Student: The surface this nanobody covers on its target, a bacterial DUF4280 domain-containing protein, is mostly loops, with exposed hydrophobic side chains beside small polar ones.

The target is: MANLVCSGASMSCSYGTATSSLVILPTNEVNADSMPAATVNDYIPLVNIMTFGECSSTTNPAVIAATAAASGVQTPAPCVPSTVTPWSPGIADVAINGMSALDDGSTCDCLWAGSISFSDAGEEDVDIA

The starting binder is: EVQLVESGGGLVQAGGSLRLFCAASGFTSDIYIISWLRQAPGKRREWVALITSYDVILYADSVKDRFTISRDNAKNTVSLQMNSLKPEDTAIYFCARIDPDVGRRHPEVYYYWGQGTQVTVSS

Structure prediction before any mutation:
């Protein structure tokens, strides 16, 4: 059974050099002793999804510019996640505030061809029966 | 020791303006999100606006174009300028801070809350 993703879950990008943590915004009641659960809509760059260190994707304009500055030697650039679509597939029959819950088997795509996936679901309060 | 302190609340007539402040002290993380939330009597707490350490700004639809969030790094403050206030804006306003890198290591201190400041808009 896939695990529900909570705030603080560890993510990696297929073109990134470092892991990042998922951030869930406090949209309703927020308890300091519990981590909020994520939905498929928690994909806003530099709000929900922070940087993955450096990016090596050759379609990333920053990588293209860094490579040109290095006289054509392929050179990574700092990651700025360019996530514009929700996590997929989520958990179809579990909803949080009318949106599909996010599980650790779901992925999110960056415009620069990176695939973002979970290595750890974060702290969990609830098992799904 | 970390601390968030809200200030600037008060009583104002409809159509008026107030500026709220959230002062942060003792925080060491360079990556953070600071949010304003509000709770009217008998209502659930609702999110109002946020600003991140990367200067990403978001507003709730109900306050968009009337409220402006900004930060002053020299004073370690975030402010919420509230214009064209309506009686429906009456609430206790809270600032909350999320440090994602701290929360990954120490989930019990992921969210930091201020004590709140009352805003009352009379008609």
């Amino acid at each position: 059974m896939a695990n529900l993703v909570c705030s603080g879950a560890s993510m990696s990008c297929s073109y990134g050099t470092a892991t990042s943590s998922l951030v869930i915004l406090p949209t309703n009641e927020v308890n300091a002793d519990s981590m909020p659960a994520a939905t498929v809509n928690d994909y806003i760059p530099l709000v929900n999804i922070m940087t993955f260190g450096e990016c090596s994707s050759t379609t990333n304009p920053a990588v293209i510019a860094a490579t040109a500055a290095a006289s054509g030697v392929q050179t990574p650039a700092p990651c700025v996640p360019s996530t514009v679509t929700p996590w997929s597939p989520g958990i179809a029959d579990v909803a949080i505030n009318g949106m599909s819950a996010l599980d650790d088997g779901s992925t999110c795509d960056c415009l620069w061809a990176g695939s973002i996936s979970f290595s750890d679901a974060g702290e969990e309060d609830v098992d799904i029966a | 020791e970390v601390q968030l302190v809200e200030s600037g609340g008060g009583l104002v007539q409809a159509g008026g303006s107030l500026r709220l402040f959230c002062a942060a002290s003792g925080f060491t993380s360079d990556i953070y999100i600071i949010s304003w939330l509000r709770q009217a009597p008998g209502k659930r707490r609702e999110w109002v606006a946020l600003i991140t350490s990367y200067d990403v700004i978001l507003y709730a639809d109900s306050v968009k174009d009337r409220f402006t969030i900004s930060r002053d790094n020299a004073k370690n403050t975030v402010s919420l300028q509230m214009n064209s206030l309506k009686p429906e804006d009456t609430a206790i306003y809270f600032c909350a801070r999320i440090d994602p890198d701290v929360g990954r290591r120490h989930p019990e201190v992921y969210y930091y809350w201020g004590q709140g400041t009352q805003v009352t808009v009379s008609s």

How should I read the mutants?

Tutor: Every structure and shift in binding here is computed, not measured. Each mutant is compared with the working design, the best so far. Numbering runs sequentially along each chain, not by an antibody scheme.

Student: What do R104Q and Y110K do in CDR3?

Tutor: Predicted affinity rises, and both enter the working design. Binder Arg104 rests against target Ser21, whereas Gln104 only grazes Thr19. Lys110 gives up Tyr110's hydrogen bond to target Ser7 and its packing there and on Met35. However, the binder shifts, and its Asp101 and Gly103 gain backbone hydrogen bonds to target Ser21 and Thr19. These may outweigh the losses, though neither change can be credited alone.

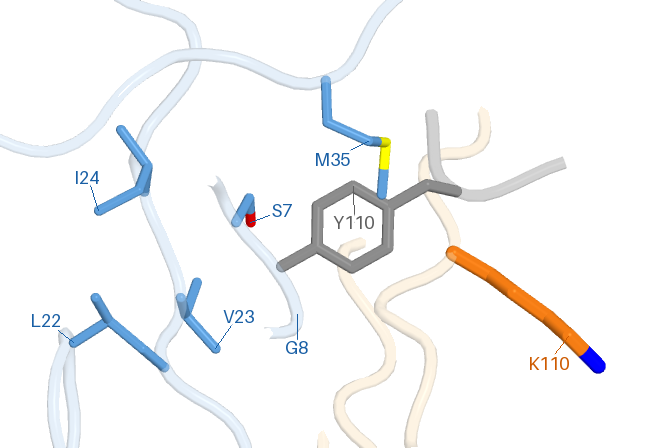
Y110K, with the old side chain gray, the new one orange, and target residues including Ser7 and Met35 blue. In every panel, a dashed line is a polar contact in that particular model; the description keeps to bonds found in a majority of the models.

Student: And V56I with Y111R?

Tutor: Computed binding drops sharply, leaving no reliable pose. Binder Val56 touches target Leu46, while Tyr111 lies against Pro26, Met35 and Pro36 and hydrogen-bonds to Ser7 and the Ile24 backbone. A flexible, charged arginine probably replaces that ring poorly.

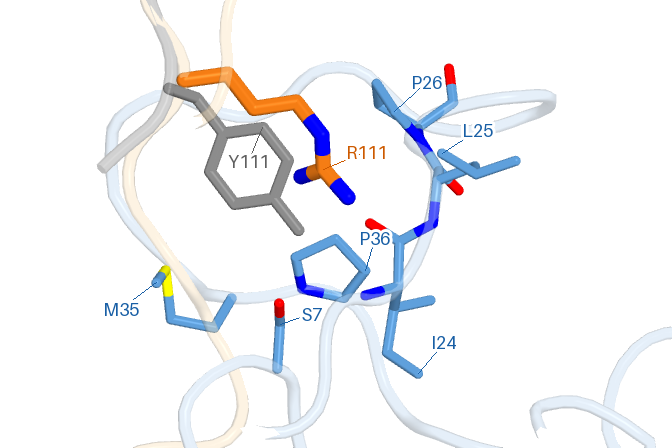
Y111R overlaid on the earlier pose, near target Ser7, Ile24 and Pro36.

Student: How about Y54F with Y111L?

Tutor: The pair is expected to hurt badly, and its placement is uncertain. In CDR2, Tyr54 covers target Leu46, Met50 and Thr51. Phenylalanine keeps that ring, whereas Leu111 loses both ring and hydroxyl, making it the likelier culprit.

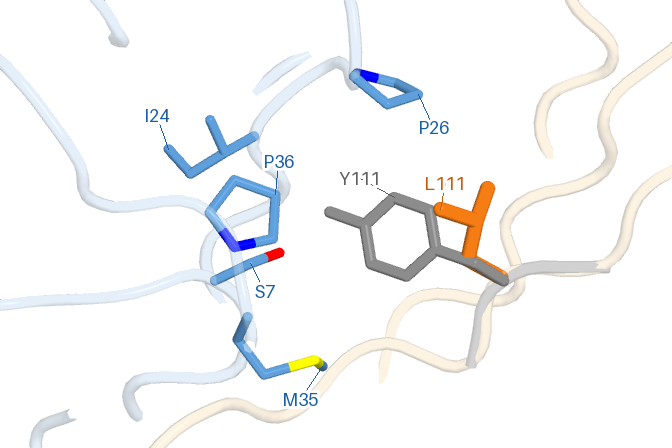
Y111L on the earlier pose, beside target Ser7, Pro26 and Met35.

Student: What about T52I with G103I?

Tutor: The predicted effect is strongly negative, with no dependable complex. Binder Thr52 skims target Leu46 and Val47, and Gly103 pairs with the Thr19 backbone. Branched isoleucine may disfavor the loop shape glycine allows.

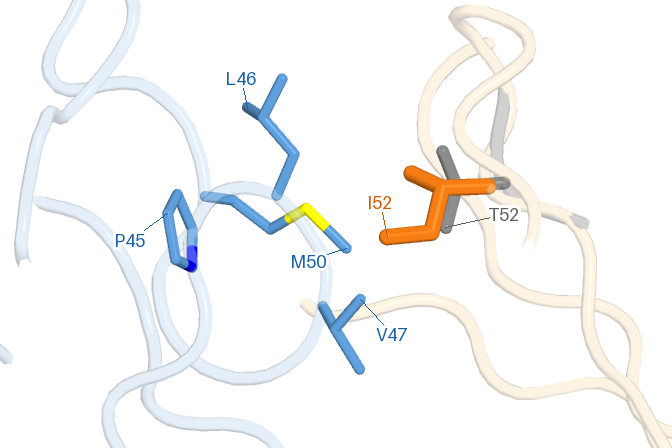
T52I on the earlier pose, near target Leu46 and Val47.

Student: And I33M with Y54K?

Tutor: Predicted affinity falls steeply, and no clear pose emerges. Ile33 in CDR1 meets target Val23, Val47 and Met50, beside the patch under binder Tyr54. Flexible methionine and charged lysine may both suit this greasy surface less well.

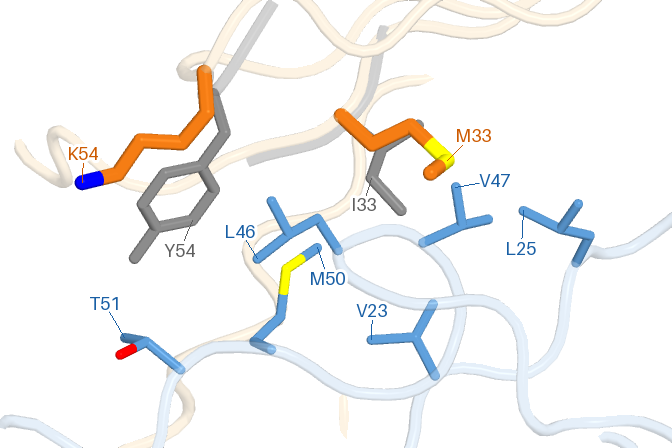
I33M and Y54K on the earlier pose, with target Val23, Leu46 and Met50.

Student: What happens with Y54I and Y111K?

Tutor: They are expected to reduce affinity greatly. The new contacts are uncertain, but the binder loses its rings over target Leu46 and Pro36, and lysine is unlikely to reproduce Tyr111's combination of packing and hydrogen bonding.

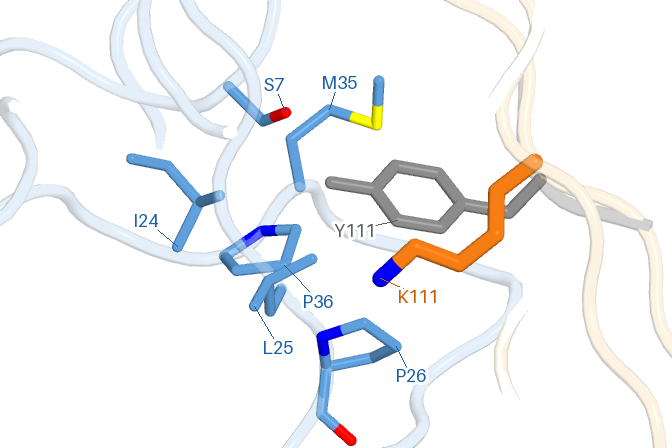
Y111K on the earlier pose, near target Ser7, Met35 and Pro36.

Student: How do V102L and G103H fare?

Tutor: Computed binding goes down. Leu102 loses valine's light contacts around target Thr19, while His103 hydrogen-bonds to target Ser7 and Gly8 in a shifted pose. The backbone bonds to Thr19 and Ser21 disappear, which suggests they are worth more than the replacements.

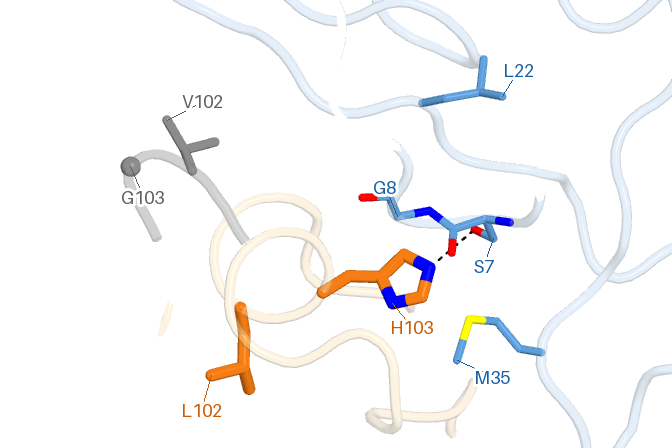
G103H and V102L near target Ser7 and Gly8, with the old binder overlaid on the new pose.

Student: And H106Y with V109S?

Tutor: Predicted affinity falls a long way, without a trustworthy pose. Binder His106 has no lasting target contact, and Val109 sits against target Gly8. Serine may weaken that packing, but the contacts hardly explain so large a loss.

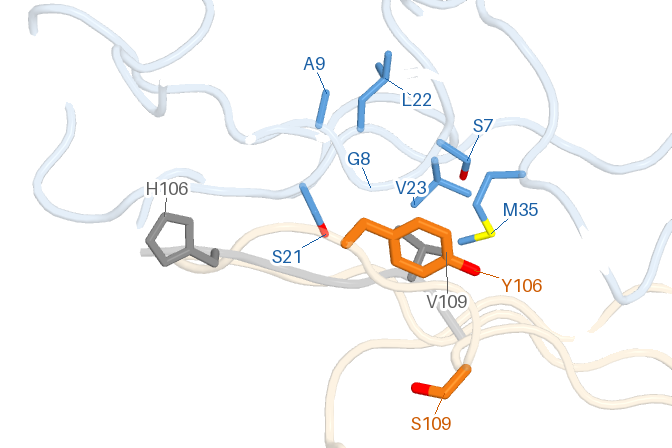
V109S and H106Y on the earlier pose, near target Ser7, Gly8 and Met35.

Student: What of P100R with R105K?

Tutor: This mutant is expected to hurt. Binder Pro100 lies on target Val23 and Met50, whereas Arg100 meets Ser21; neither residue at 105 holds a contact. The backbone bonds to target Thr19 and Ser21 vanish, perhaps because proline braces the loop. A new hydrogen bond from binder Arg44 to target Asn97 apparently cannot compensate.

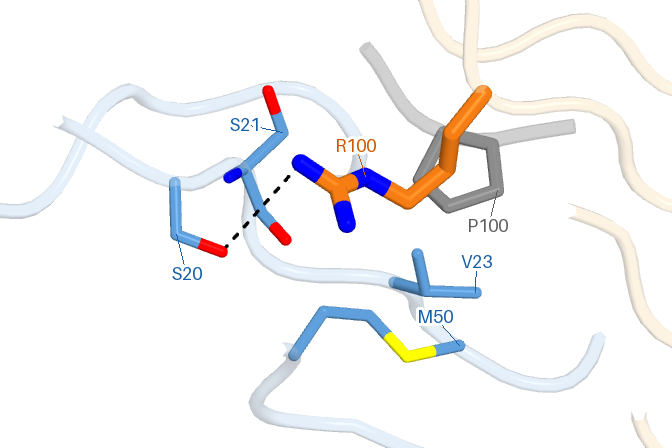
P100R with target Ser21, Val23 and Met50.

Student: And Y54W with E108N?

Tutor: Computed binding is essentially unchanged, so the working design stays. Trp54 still covers target Leu46 and Met50 but loses Thr51. Asn108 hydrogen-bonds to target Ser21, which Glu108 only brushes, while binder Asp101 loses its backbone pairing there. Gains and losses may cancel.

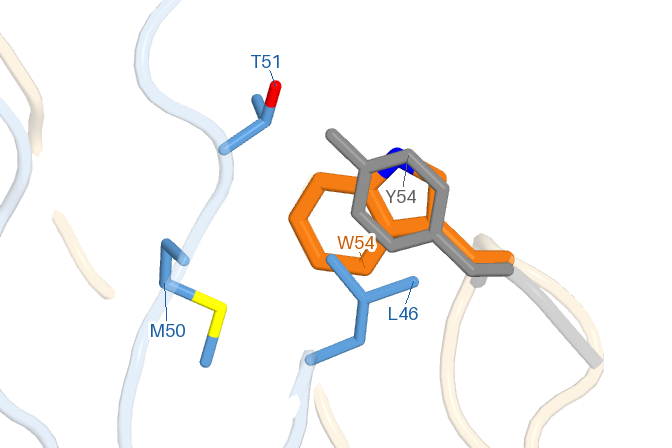
Y54W with target Leu46, Met50 and Thr51.

Student: What about Y54V with P107L?

Tutor: The predicted effect is severely negative, and the pose is unresolved. Valine probably covers less of target Leu46 and Met50 than tyrosine does, and replacing binder Pro107, which touches target Ser10, could disturb CDR3.

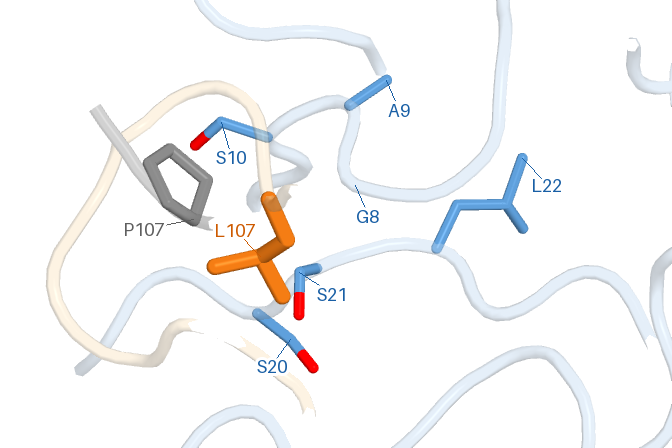
P107L on the earlier pose, near target Ser10 and Ser21.

Student: How does T52I do with L58Y?

Tutor: Computed binding plunges, with no convincing arrangement. Binder Thr52 and Leu58 both lightly touch the region around target Val47, so bulkier residues might crowd it. Both T52I mutants fare badly, though neither isolates that change.

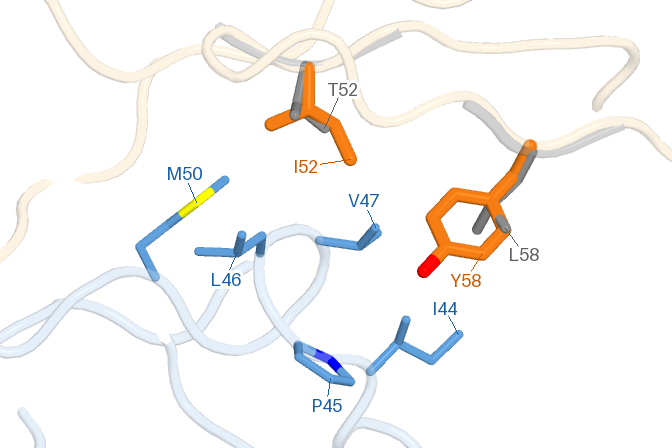
L58Y and T52I on the earlier pose, with target Ile44, Leu46 and Val47.

Student: And L58V with V109W?

Tutor: Together they are expected to reduce affinity sharply, and the binder cannot be placed reliably. Valine shortens Leu58's reach toward target Ile44, while tryptophan may be too large where Val109 meets target Gly8.

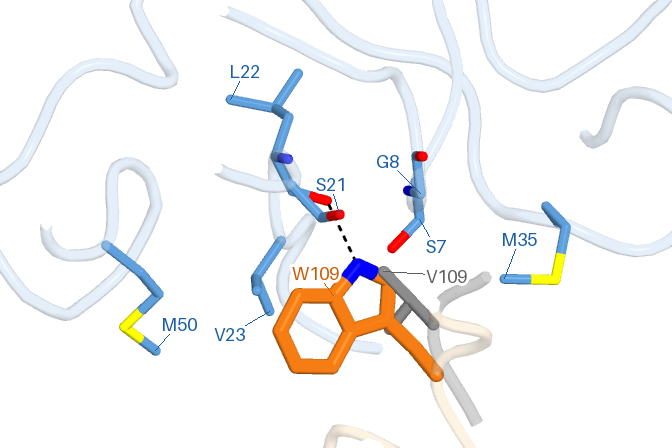
V109W with target Ser7, Gly8 and Met35.

Student: What do I33W and L58G do?

Tutor: Predicted affinity falls heavily, again without a credible pose. Tryptophan may overfill Ile33's place against target Val23, Val47 and Met50, while glycine removes Leu58's light contacts and could loosen CDR2.

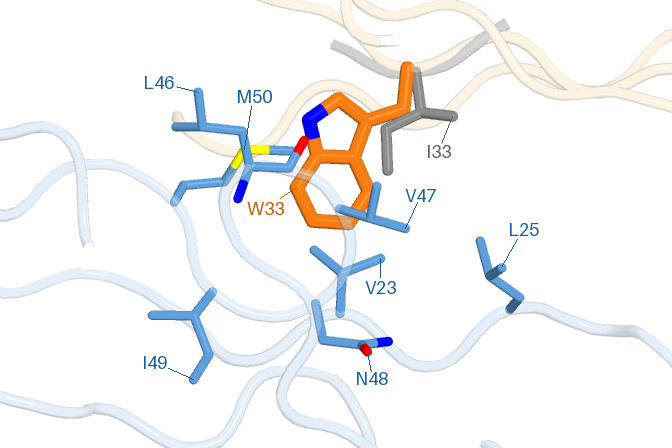
I33W on the earlier pose, near target Val23, Val47 and Met50.

Student: And P107N with E108G?

Tutor: This pair is expected to help, and both changes join the working design. Asn107 keeps proline's contact with target Ser10 and adds hydrogen bonds to Ser10 and Thr19. Gly108 trades glutamate's glancing contacts for a backbone hydrogen bond to target Ser21, and binder Val109 gains packing on Ser7. An amide and a flexible backbone plausibly suit this hydroxyl-rich surface, though their shares cannot be separated.

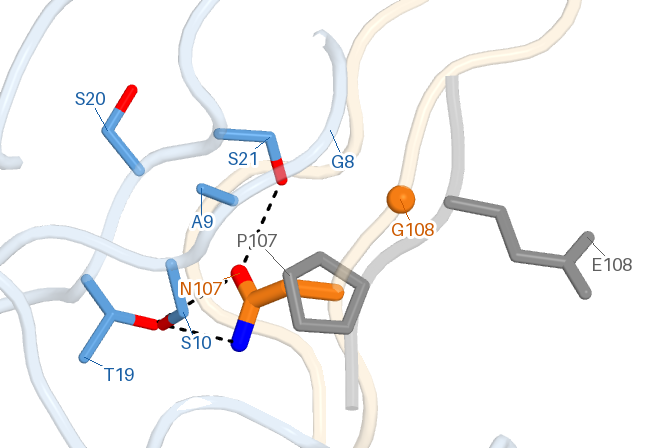
P107N and E108G with target Ser10, Thr19 and Ser21.

Student: Which design is best overall?

Tutor: The one carrying R104Q, P107N, E108G and Y110K. Its predicted binding is far better than the start's, with moderate confidence in the modelled interface.

Its sequence is: EVQLVESGGGLVQAGGSLRLFCAASGFTSDIYIISWLRQAPGKRREWVALITSYDVILYADSVKDRFTISRDNAKNTVSLQMNSLKPEDTAIYFCARIDPDVGQRHNGVKYYWGQGTQVTVSS

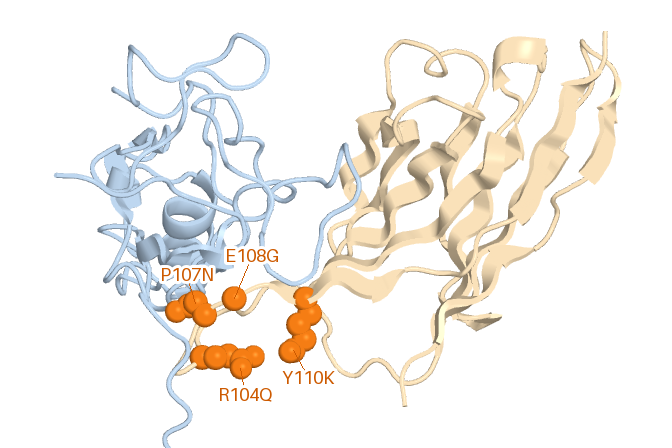
The final complex, with the target pale blue, the binder pale orange, and side chains that differ from the start as orange spheres.

Student: So what does this target want from a binder?

Tutor: The predictions favor hydrophobic cover over target Val23, Leu25, Leu46, Val47 and Met50, supplied by binder Ile31, Ile33, Leu50, Val56, Leu58, Ile98, Pro100 and a large aromatic at 54. They favor tyrosine at 111, packing near target Pro36 while bonding to Ser7 and Ile24. In the framework, Leu37 and Trp113 meet target Pro26, and Arg45 forms a salt bridge with Glu29.

Along target Ser10, Thr19 and Ser21, they favor hydrogen bonds from binder Asn107 and the backbones of Asp101, Gly103 and Gly108. They argue against extra bulk at binder positions 33, 52, 103 and 109, losing the rings at 54 or 111, and replacing Pro100, although each warning rests on paired changes.